# Residue Changes in a Helical Minibinder for a Roadblock/LAMTOR2 Domain Protein

The surface covered here is a largely nonpolar patch on a Roadblock/LAMTOR2 domain-containing protein from Candidatus Lokiarchaeota. A target helix supplies leucine, methionine and phenylalanine side chains, neighboring strands add more nonpolar surface, and a loop borders the patch with polar groups. The binder is a 74-residue minibinder that lays two helices against it. All structures and binding effects described here are computed, and none has been tested by experiment.

Target sequence: MEQIKPYFQVSTEINAINLKIQRILDKYMLGVFIARKGGDILYSKQFQSENTININLMSNFISALSMFGEENIGDIKRIFVEGLNITMNIVSKHDLILTILFRPDMTTDFLDEEIHKGLDMFYEEFSAQIENCRTNQAIYQKFDDKMAILIHSYLVRINAL

Starting design: SEEEELEEGLKALFFLKKIIESFLKMLEKKLEESEDSEEAEKIRRAIAKLRQMLRNIDKKEEEVREEIEEAEEQ

The two are predicted to dock like this:
């Protein structure tokens, strides 16, 4: 029985990278969400079935964050979620909010740099759609290639691979 | 099974509730430290919305638990 469903639907040239991260990704991360300010989730991936988050509730959470303001979001980089032993990292750029959930034992060296790079890449690829308020998540699914590359690069950089 | 899906739903709601509670704790601290009335008003609105989400989650948890009890009685 296939026990591992790929988290990312990648092109063939990225498949080797996808396979490498597939085996260990859920040891380090629980999910990543990229949304517009206001809460429309454009891209999301969750890496553990037992801790999946309802996307509508996450959208409402991000909408509440947006009411707080992007300058204040910049002051709130990481939140440790006590009952779950999970850290939440929140970054705002280009009127987008990226939220990443990860295990506290993952090193966070260079994480802020990688997140900003990811938001820049997402905006550069999809700026027309974002600026035209396109919210159909299927539009953004092809970001899987770049997300898998970013995650692989980070895991290598922190010596997890 | 339907019962297994309902139990997974409860776990997902509990997970999200813990995230919201942690963020509320941080916002309440930031509100106490705020010296700018416009900033404080934005924080209060965010707190109110998050508290409403918690109430909605509590209602949904209750509904799911009732569904589980009904399924077990069948």

In the starting model, helix 1 of the binder does much of the covering. Its Phe15, Ile19 and Phe23 lie over target residues that include Leu30, Phe61, Leu65, Ile79 and Leu101, while its Leu16 meets the target's Leu57. From helix 2, binder residues Leu50 and Met53 reach the target's Phe61, and Lys49 sits by Ser63, Ala64 and Met67. Each variant below is compared with the working design, meaning the best design so far.

1. The first variant carries one replacement, E8A, near the start of helix 1. Glu8 makes only slight contact with the target's Ser49 and Glu50. The change is predicted to be neutral, and the starting design remains the working design. Ala8 has no lasting contact with the target. Glu8 contributed little contact to begin with, which probably explains why so little is lost.

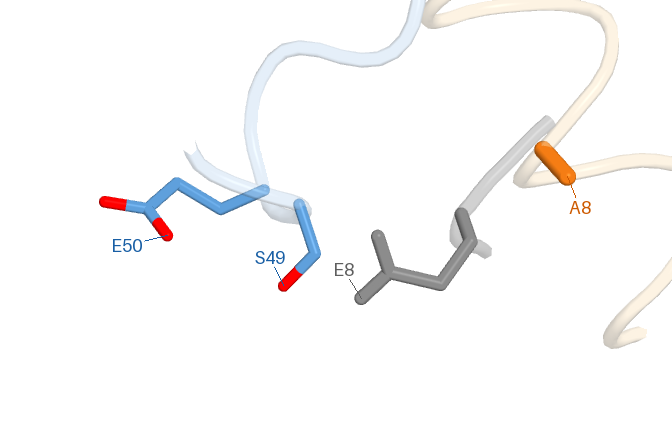
Close-up of E8A, with the old side chain gray, the new one orange, and the target's Ser49 and Glu50 blue. Throughout, dashed lines are the polar contacts of just the one model drawn; the description keeps to bonds found in a majority of the models.

2. The next variant combines E8A/F15I/I19M/K30R, all in helix 1. Phe15 covers the target's Leu30, Asn51, Ile53, Leu84, Ile86 and Leu101; Ile19 touches Phe61, Val81, Met88 and Leu101; Lys30 lies on Phe68 and forms a salt bridge with Asp75. Computed binding goes up, and this variant becomes the working design. Ile15 keeps only Asn51, Ile53 and Leu84, whereas Met19 gives up Val81 and gains Met58. Arg30 preserves both of lysine's interactions, as expected from its matching positive charge. The four replacements are not separated, so none can claim the gain.

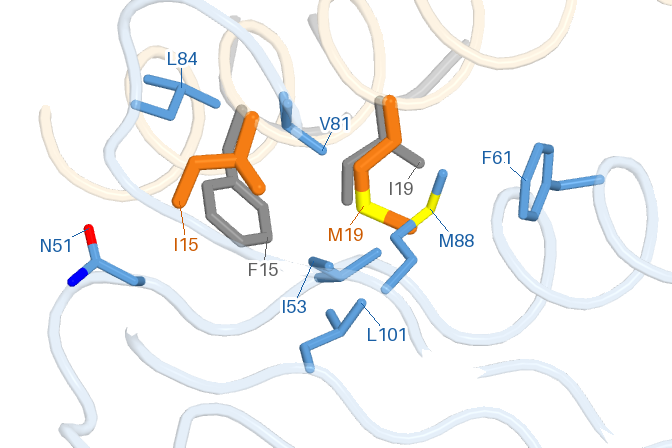
Close-up of F15I and I19M, with the target's Asn51, Ile53, Phe61, Val81, Leu84, Met88 and Leu101.

3. Helix 2 is altered next, with E39A/K42E/I43P/M53R. Glu39 grazes the target's Asn72, Lys42 lightly touches Met67, Phe68 and Glu71, Ile43 rests on Phe68, and Met53 contacts Asn60 and Phe61. This variant scores below the working design, which stays unchanged. The model no longer places the binder reliably, so the new contacts cannot be read. Proline tends to disrupt helices, making I43P a plausible contributor, though the four changes are not isolated.

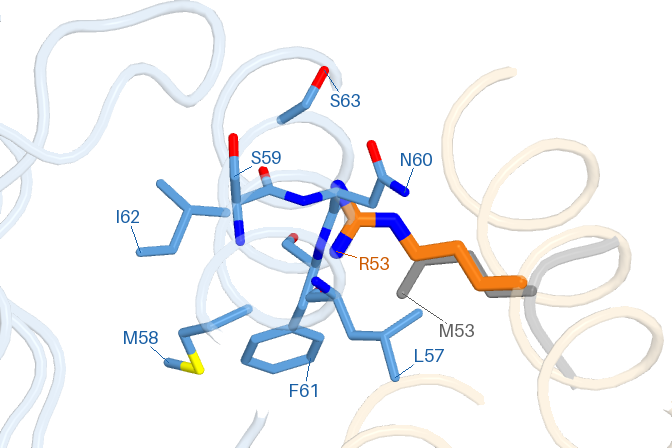
Close-up of M53R, with the variant laid onto the earlier design's pose near the target's Leu57, Met58, Ser59, Asn60, Phe61, Ile62 and Ser63.

4. Two helix 2 replacements come together as K42H/A46E. Lys42 has only light contact with the target's Met67, Phe68 and Glu71, and Ala46 is just within reach of Ala64 and Met67. The pair is predicted to be beneficial and is carried forward. His42 and Glu46 both now lie firmly against Met67. Glutamate's greater length probably helps it reach farther than alanine, but the separate effects of the two changes are unknown. Nearby, the binder's Phe23 and Met26 also shift their contacts, and Ile43 loses Phe68.

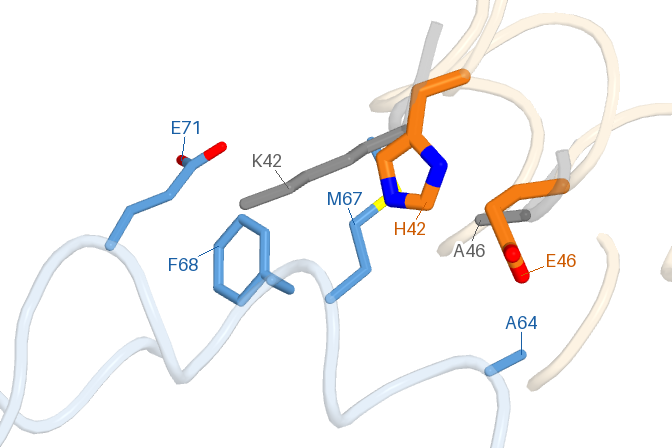
Close-up of K42H and A46E, with the target's Ala64, Met67, Phe68 and Glu71.

5. A single replacement, A12G, falls in helix 1 where Ala12 packs against the target's Asn51 and Thr52. Computed binding rises, and Gly12 joins the working design. Glycine itself makes only faint contact with Asn51, Thr52 and Ile53. Elsewhere, the backbone of the binder's Ala8 gains a hydrogen bond with the backbone of the target's Thr52, and Leu16 exchanges Ile53 for Met58. A likely reason is that the smaller residue lets the helix settle differently against the loop.

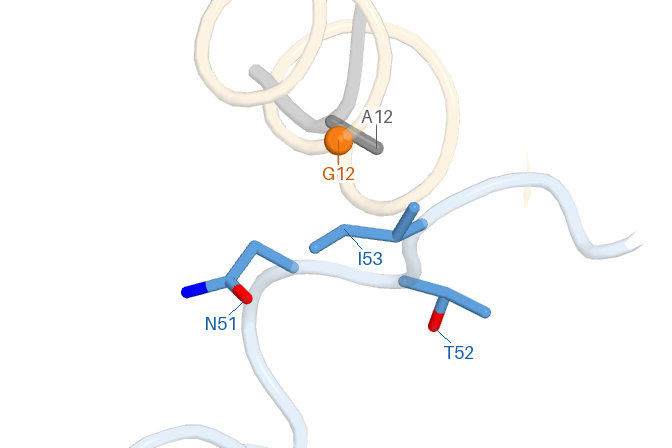
Close-up of A12G, with the target's Asn51, Thr52 and Ile53.

6. Both helices change in E7M/I15V/I43L/L50K. Glu7 skims the target's Glu50, Ile15 packs on Asn51, Ile53 and Leu84, Ile43 makes slight contact with Met67, and Leu50 covers Phe61 and Ala64. The combination is predicted to be strongly deleterious, so the working design stands. No dependable placement remains from which to read contacts. Lys50 would bring a charge to a nonpolar site, a possible cause that this grouped test cannot confirm.

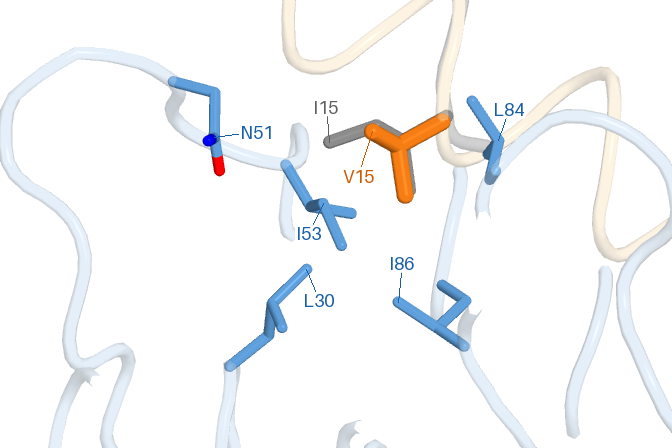
Close-up of I15V, with the variant laid onto the earlier design's pose near the target's Leu30, Asn51, Ile53, Leu84 and Ile86.

7. M53L is tested alone in helix 2. Met53 packs on the target's Asn60 and Phe61. The variant scores above the working design and replaces it. Leu53 touches the same two residues, while the binder's Arg30 regains contact with Phe68. Leucine keeps the site nonpolar, but the contacts at position 53 do not explain the improvement.

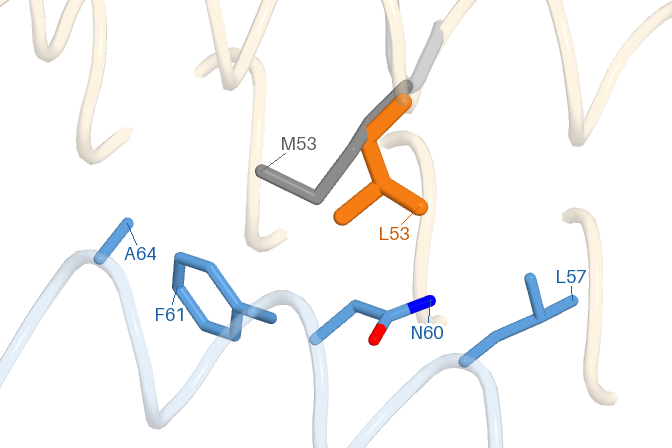
Close-up of M53L, with the target's Leu57, Asn60, Phe61 and Ala64.

8. Four helix 1 residues change in L13M/L16E/K18R/S22D. Leu13 lightly touches the target's Leu57; Leu16 packs on Leu57, Met58 and Phe61; Lys18 lies on Leu84; and Ser22 brushes Ile79, Phe80, Val81 and Glu82. Computed binding goes down, and the variant is set aside. The binder adopts a different pose, in which Glu16 pairs with the target's Lys146 but also lies near the like-charged Asp145, and Arg18 pairs with Glu124. Replacing nonpolar Leu16 with a charged residue probably weakens the original fit, although the other edits may contribute.

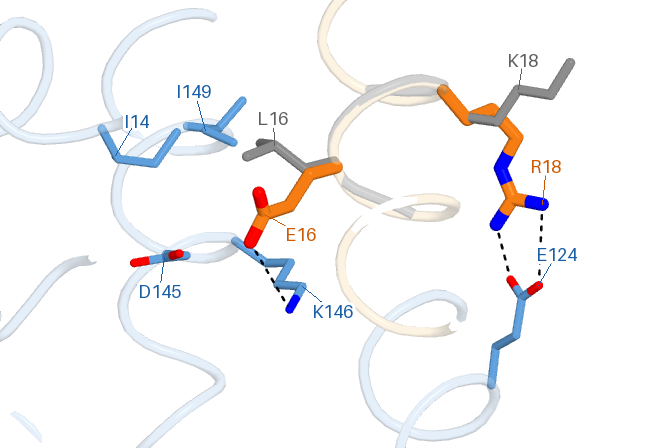
Close-up of L16E and K18R, with the old binder laid onto the new pose near the target's Ile14, Glu124, Asp145, Lys146 and Ile149.

9. L16D tests position 16 on its own. The residue being replaced, Leu16, packs on the target's Leu57, Met58 and Phe61. Predicted binding falls sharply, leaving the working design in place. The pose moves again, and Asp16 forms salt bridges with the target's Lys117 and Arg157. These new charge pairs evidently do not compensate in the model, probably because aspartate is poorly suited to the nonpolar surface that leucine covered.

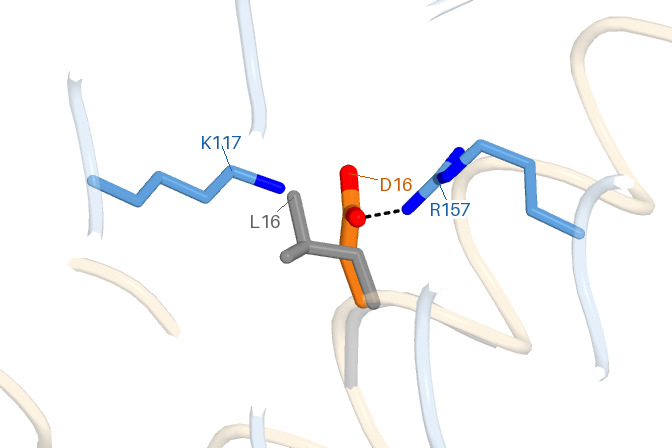
Close-up of L16D, with the old binder laid onto the new pose near the target's Lys117 and Arg157.

10. The next combination is L16Y/F23Y/H42E/E46D. Leu16 covers the target's Leu57, Met58 and Phe61; Phe23 packs on Phe61, Leu65, Phe68 and Ile79; His42 and Glu46 both rest on Met67. This variant scores far below the working design, which is retained. Its binding pose is too uncertain to supply contacts. The tyrosines would add polar hydroxyl groups at two nonpolar sites, which may contribute, but no single edit can be blamed.

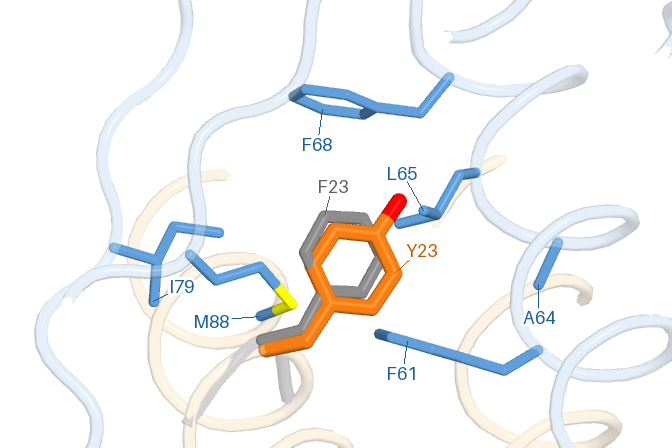
Close-up of F23Y, with the variant laid onto the earlier design's pose near the target's Phe61, Ala64, Leu65, Phe68, Ile79 and Met88.

11. Larger nonpolar side chains feature in K11L/I15W/S22M/L53W. Lys11 packs on the target's Asn51, and Ile15 on Asn51, Ile53 and Leu84. Ser22 lightly meets Ile79, Phe80, Val81 and Glu82, while Leu53 covers Asn60 and Phe61. The set is predicted to be highly deleterious and is not kept. Once more, the model gives no trustworthy interface. The two tryptophans may be too bulky for their sites, though the test does not separate them from the other changes.

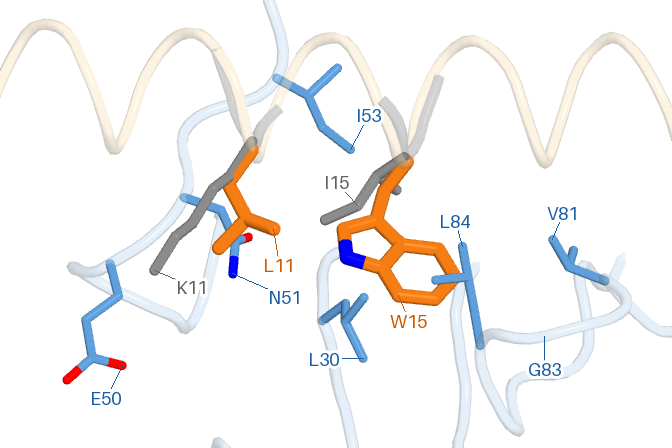
Close-up of K11L and I15W, with the variant laid onto the earlier design's pose near the target's Leu30, Glu50, Asn51, Ile53, Val81, Gly83 and Leu84.

12. This variant joins K11R/S22T/E39K/E46I. Lys11 packs on the target's Asn51, Ser22 makes light contact with Ile79, Phe80, Val81 and Glu82, Glu39 has no lasting contact, and Glu46 lies on Met67. Computed binding goes up, and all four replacements enter the working design. The Arg11 side chain hydrogen-bonds to the backbone of the target's Glu50, Thr22 packs on Ile79, and Ile46 covers both Met67 and Phe68. Lys39 still lacks a steady partner. Nonpolar isoleucine plausibly suits its two nonpolar neighbors better than glutamate, but the gain belongs to the group.

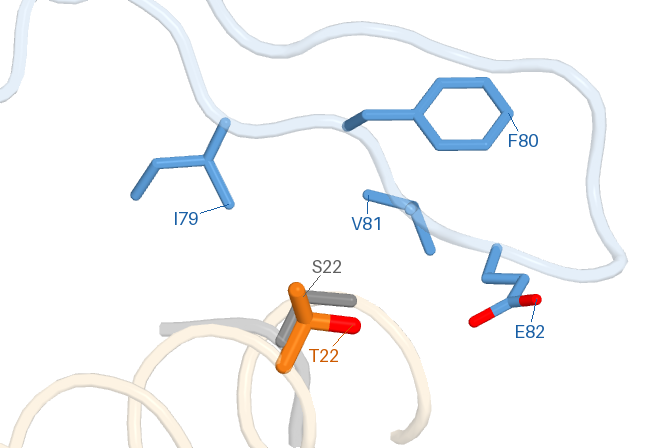
Close-up of S22T, with the target's Ile79, Phe80, Val81 and Glu82.

13. A8H/I15Y/R45L/L53T spans both helices. Ala8 packs on the target's Glu50 and shares a backbone hydrogen bond with Thr52; Ile15 covers Asn51 and Leu84; Arg45 skims Met67; and Leu53 packs on Asn60 and Phe61. The variant is predicted to be deleterious, so the working design does not change. His8 adds a side-chain hydrogen bond to the backbone of Ser49, and Tyr15 gains Leu30. Leu45 still only skims Met67, while Thr53 loses Phe61. Threonine's smaller, more polar side chain may be one cause, though the edits are not isolated.

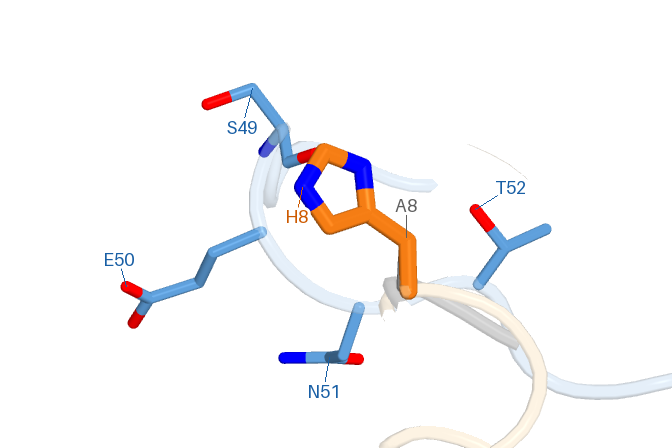
Close-up of A8H, with the target's Ser49, Glu50, Asn51 and Thr52.

14. L50F changes one helix 2 residue. Leu50 packs on the target's Phe61 and Ala64. Computed binding drops, and leucine is retained. Phe50 touches the same two residues, but the binder's neighboring Lys49 loses Ser63 and Ala64. The larger aromatic ring probably disturbs the local packing.

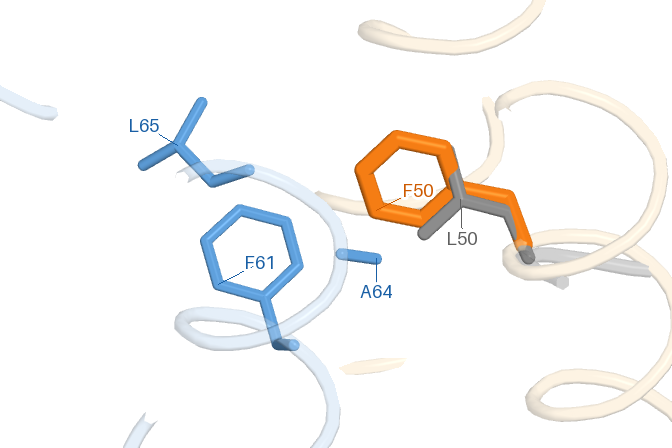
Close-up of L50F, with the target's Phe61, Ala64 and Leu65.

15. L53F also stands alone. Leu53 packs on the target's Asn60 and Phe61. The result scores below the working design, which remains in place. Phe53 keeps both contacts and adds Leu57, yet the binder's Leu16 loses Met58. Lys49 gains a hydrogen bond to Ser63 but no longer packs on Ser63 or Ala64. Phenylalanine's extra bulk may cost more in the surrounding fit than its added contact returns.

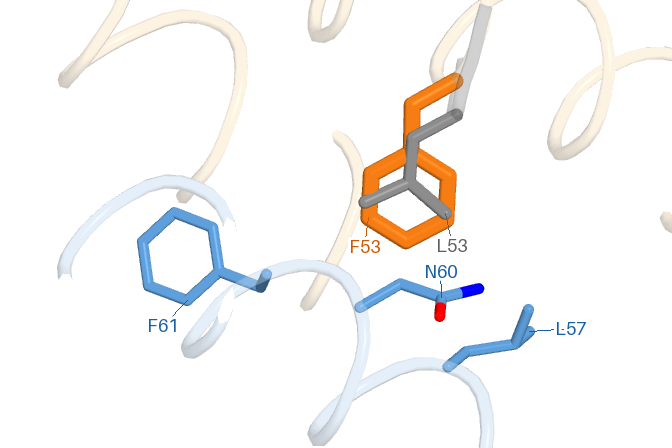
Close-up of L53F, with the target's Leu57, Asn60 and Phe61.

16. I43L exchanges one nonpolar side chain for another in helix 2. Ile43 has no steady contact with the target. Predicted binding is essentially unchanged, and the working design keeps isoleucine. Leu43 does pack on the target's Phe68, but that added contact brings no clear computed benefit. The contacts alone do not explain why.

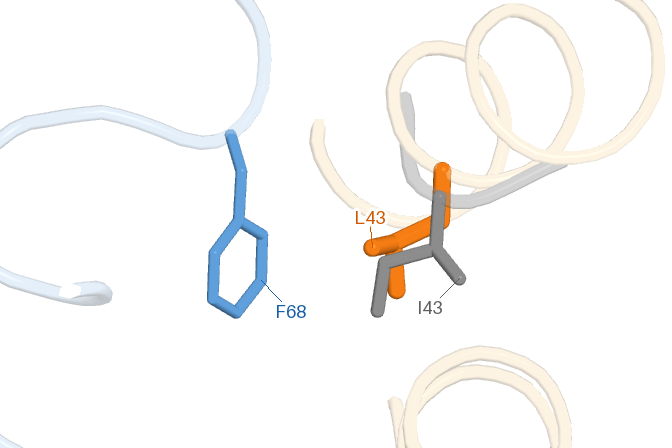
Close-up of I43L, with the target's Phe68.

The best design overall is the variant from paragraph 12, which is predicted to bind far better than the starting design.

Final design: SEEEELEAGLRGLFILKKMIETFLKMLEKRLEESEDSEKAEHIRRIIAKLRQLLRNIDKKEEEVREEIEEAEEQ

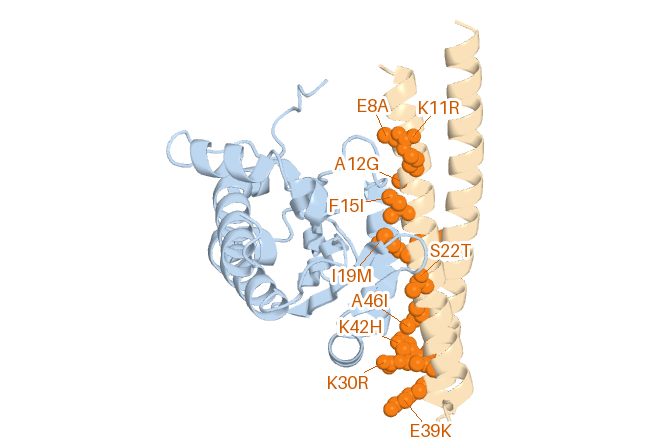
The whole final complex, with the target pale blue, the binder pale orange, and side chains that differ from the start shown as orange spheres.

The predictions favor a binder that keeps the center of this interface nonpolar and closely fitted. In helix 1, Leu16 covers the target's Leu57, Met58 and Phe61; aspartate there is strongly unfavorable even as a lone change. Phe23 and Met19 extend the nonpolar cover, although the tyrosine tested at 23 came only within a group. In helix 2, leucine is favored at 50 and 53. Phenylalanine lowers computed binding at either site, showing that more bulk, or even an extra contact, need not help.

Near the target's 49–54 loop, small Gly12 is favored over alanine. Ile15 belongs to the best design, while valine, tyrosine and tryptophan appear there only in losing combinations, so their individual effects remain uncertain. Arg11, Thr22 and Ile46 arrive in one successful group and offer, respectively, a hydrogen bond to the loop backbone, contact with Ile79, and nonpolar cover for Met67 and Phe68. His42 also accompanies a gain, but its own share is unknown. Position 43 tolerates isoleucine or leucine, whereas proline is a reasonable risk to avoid within the helix. Overall, the models favor fitted nonpolar side chains at the center, polar or positively charged groups where the loop offers partners, and caution toward buried charge and oversized rings.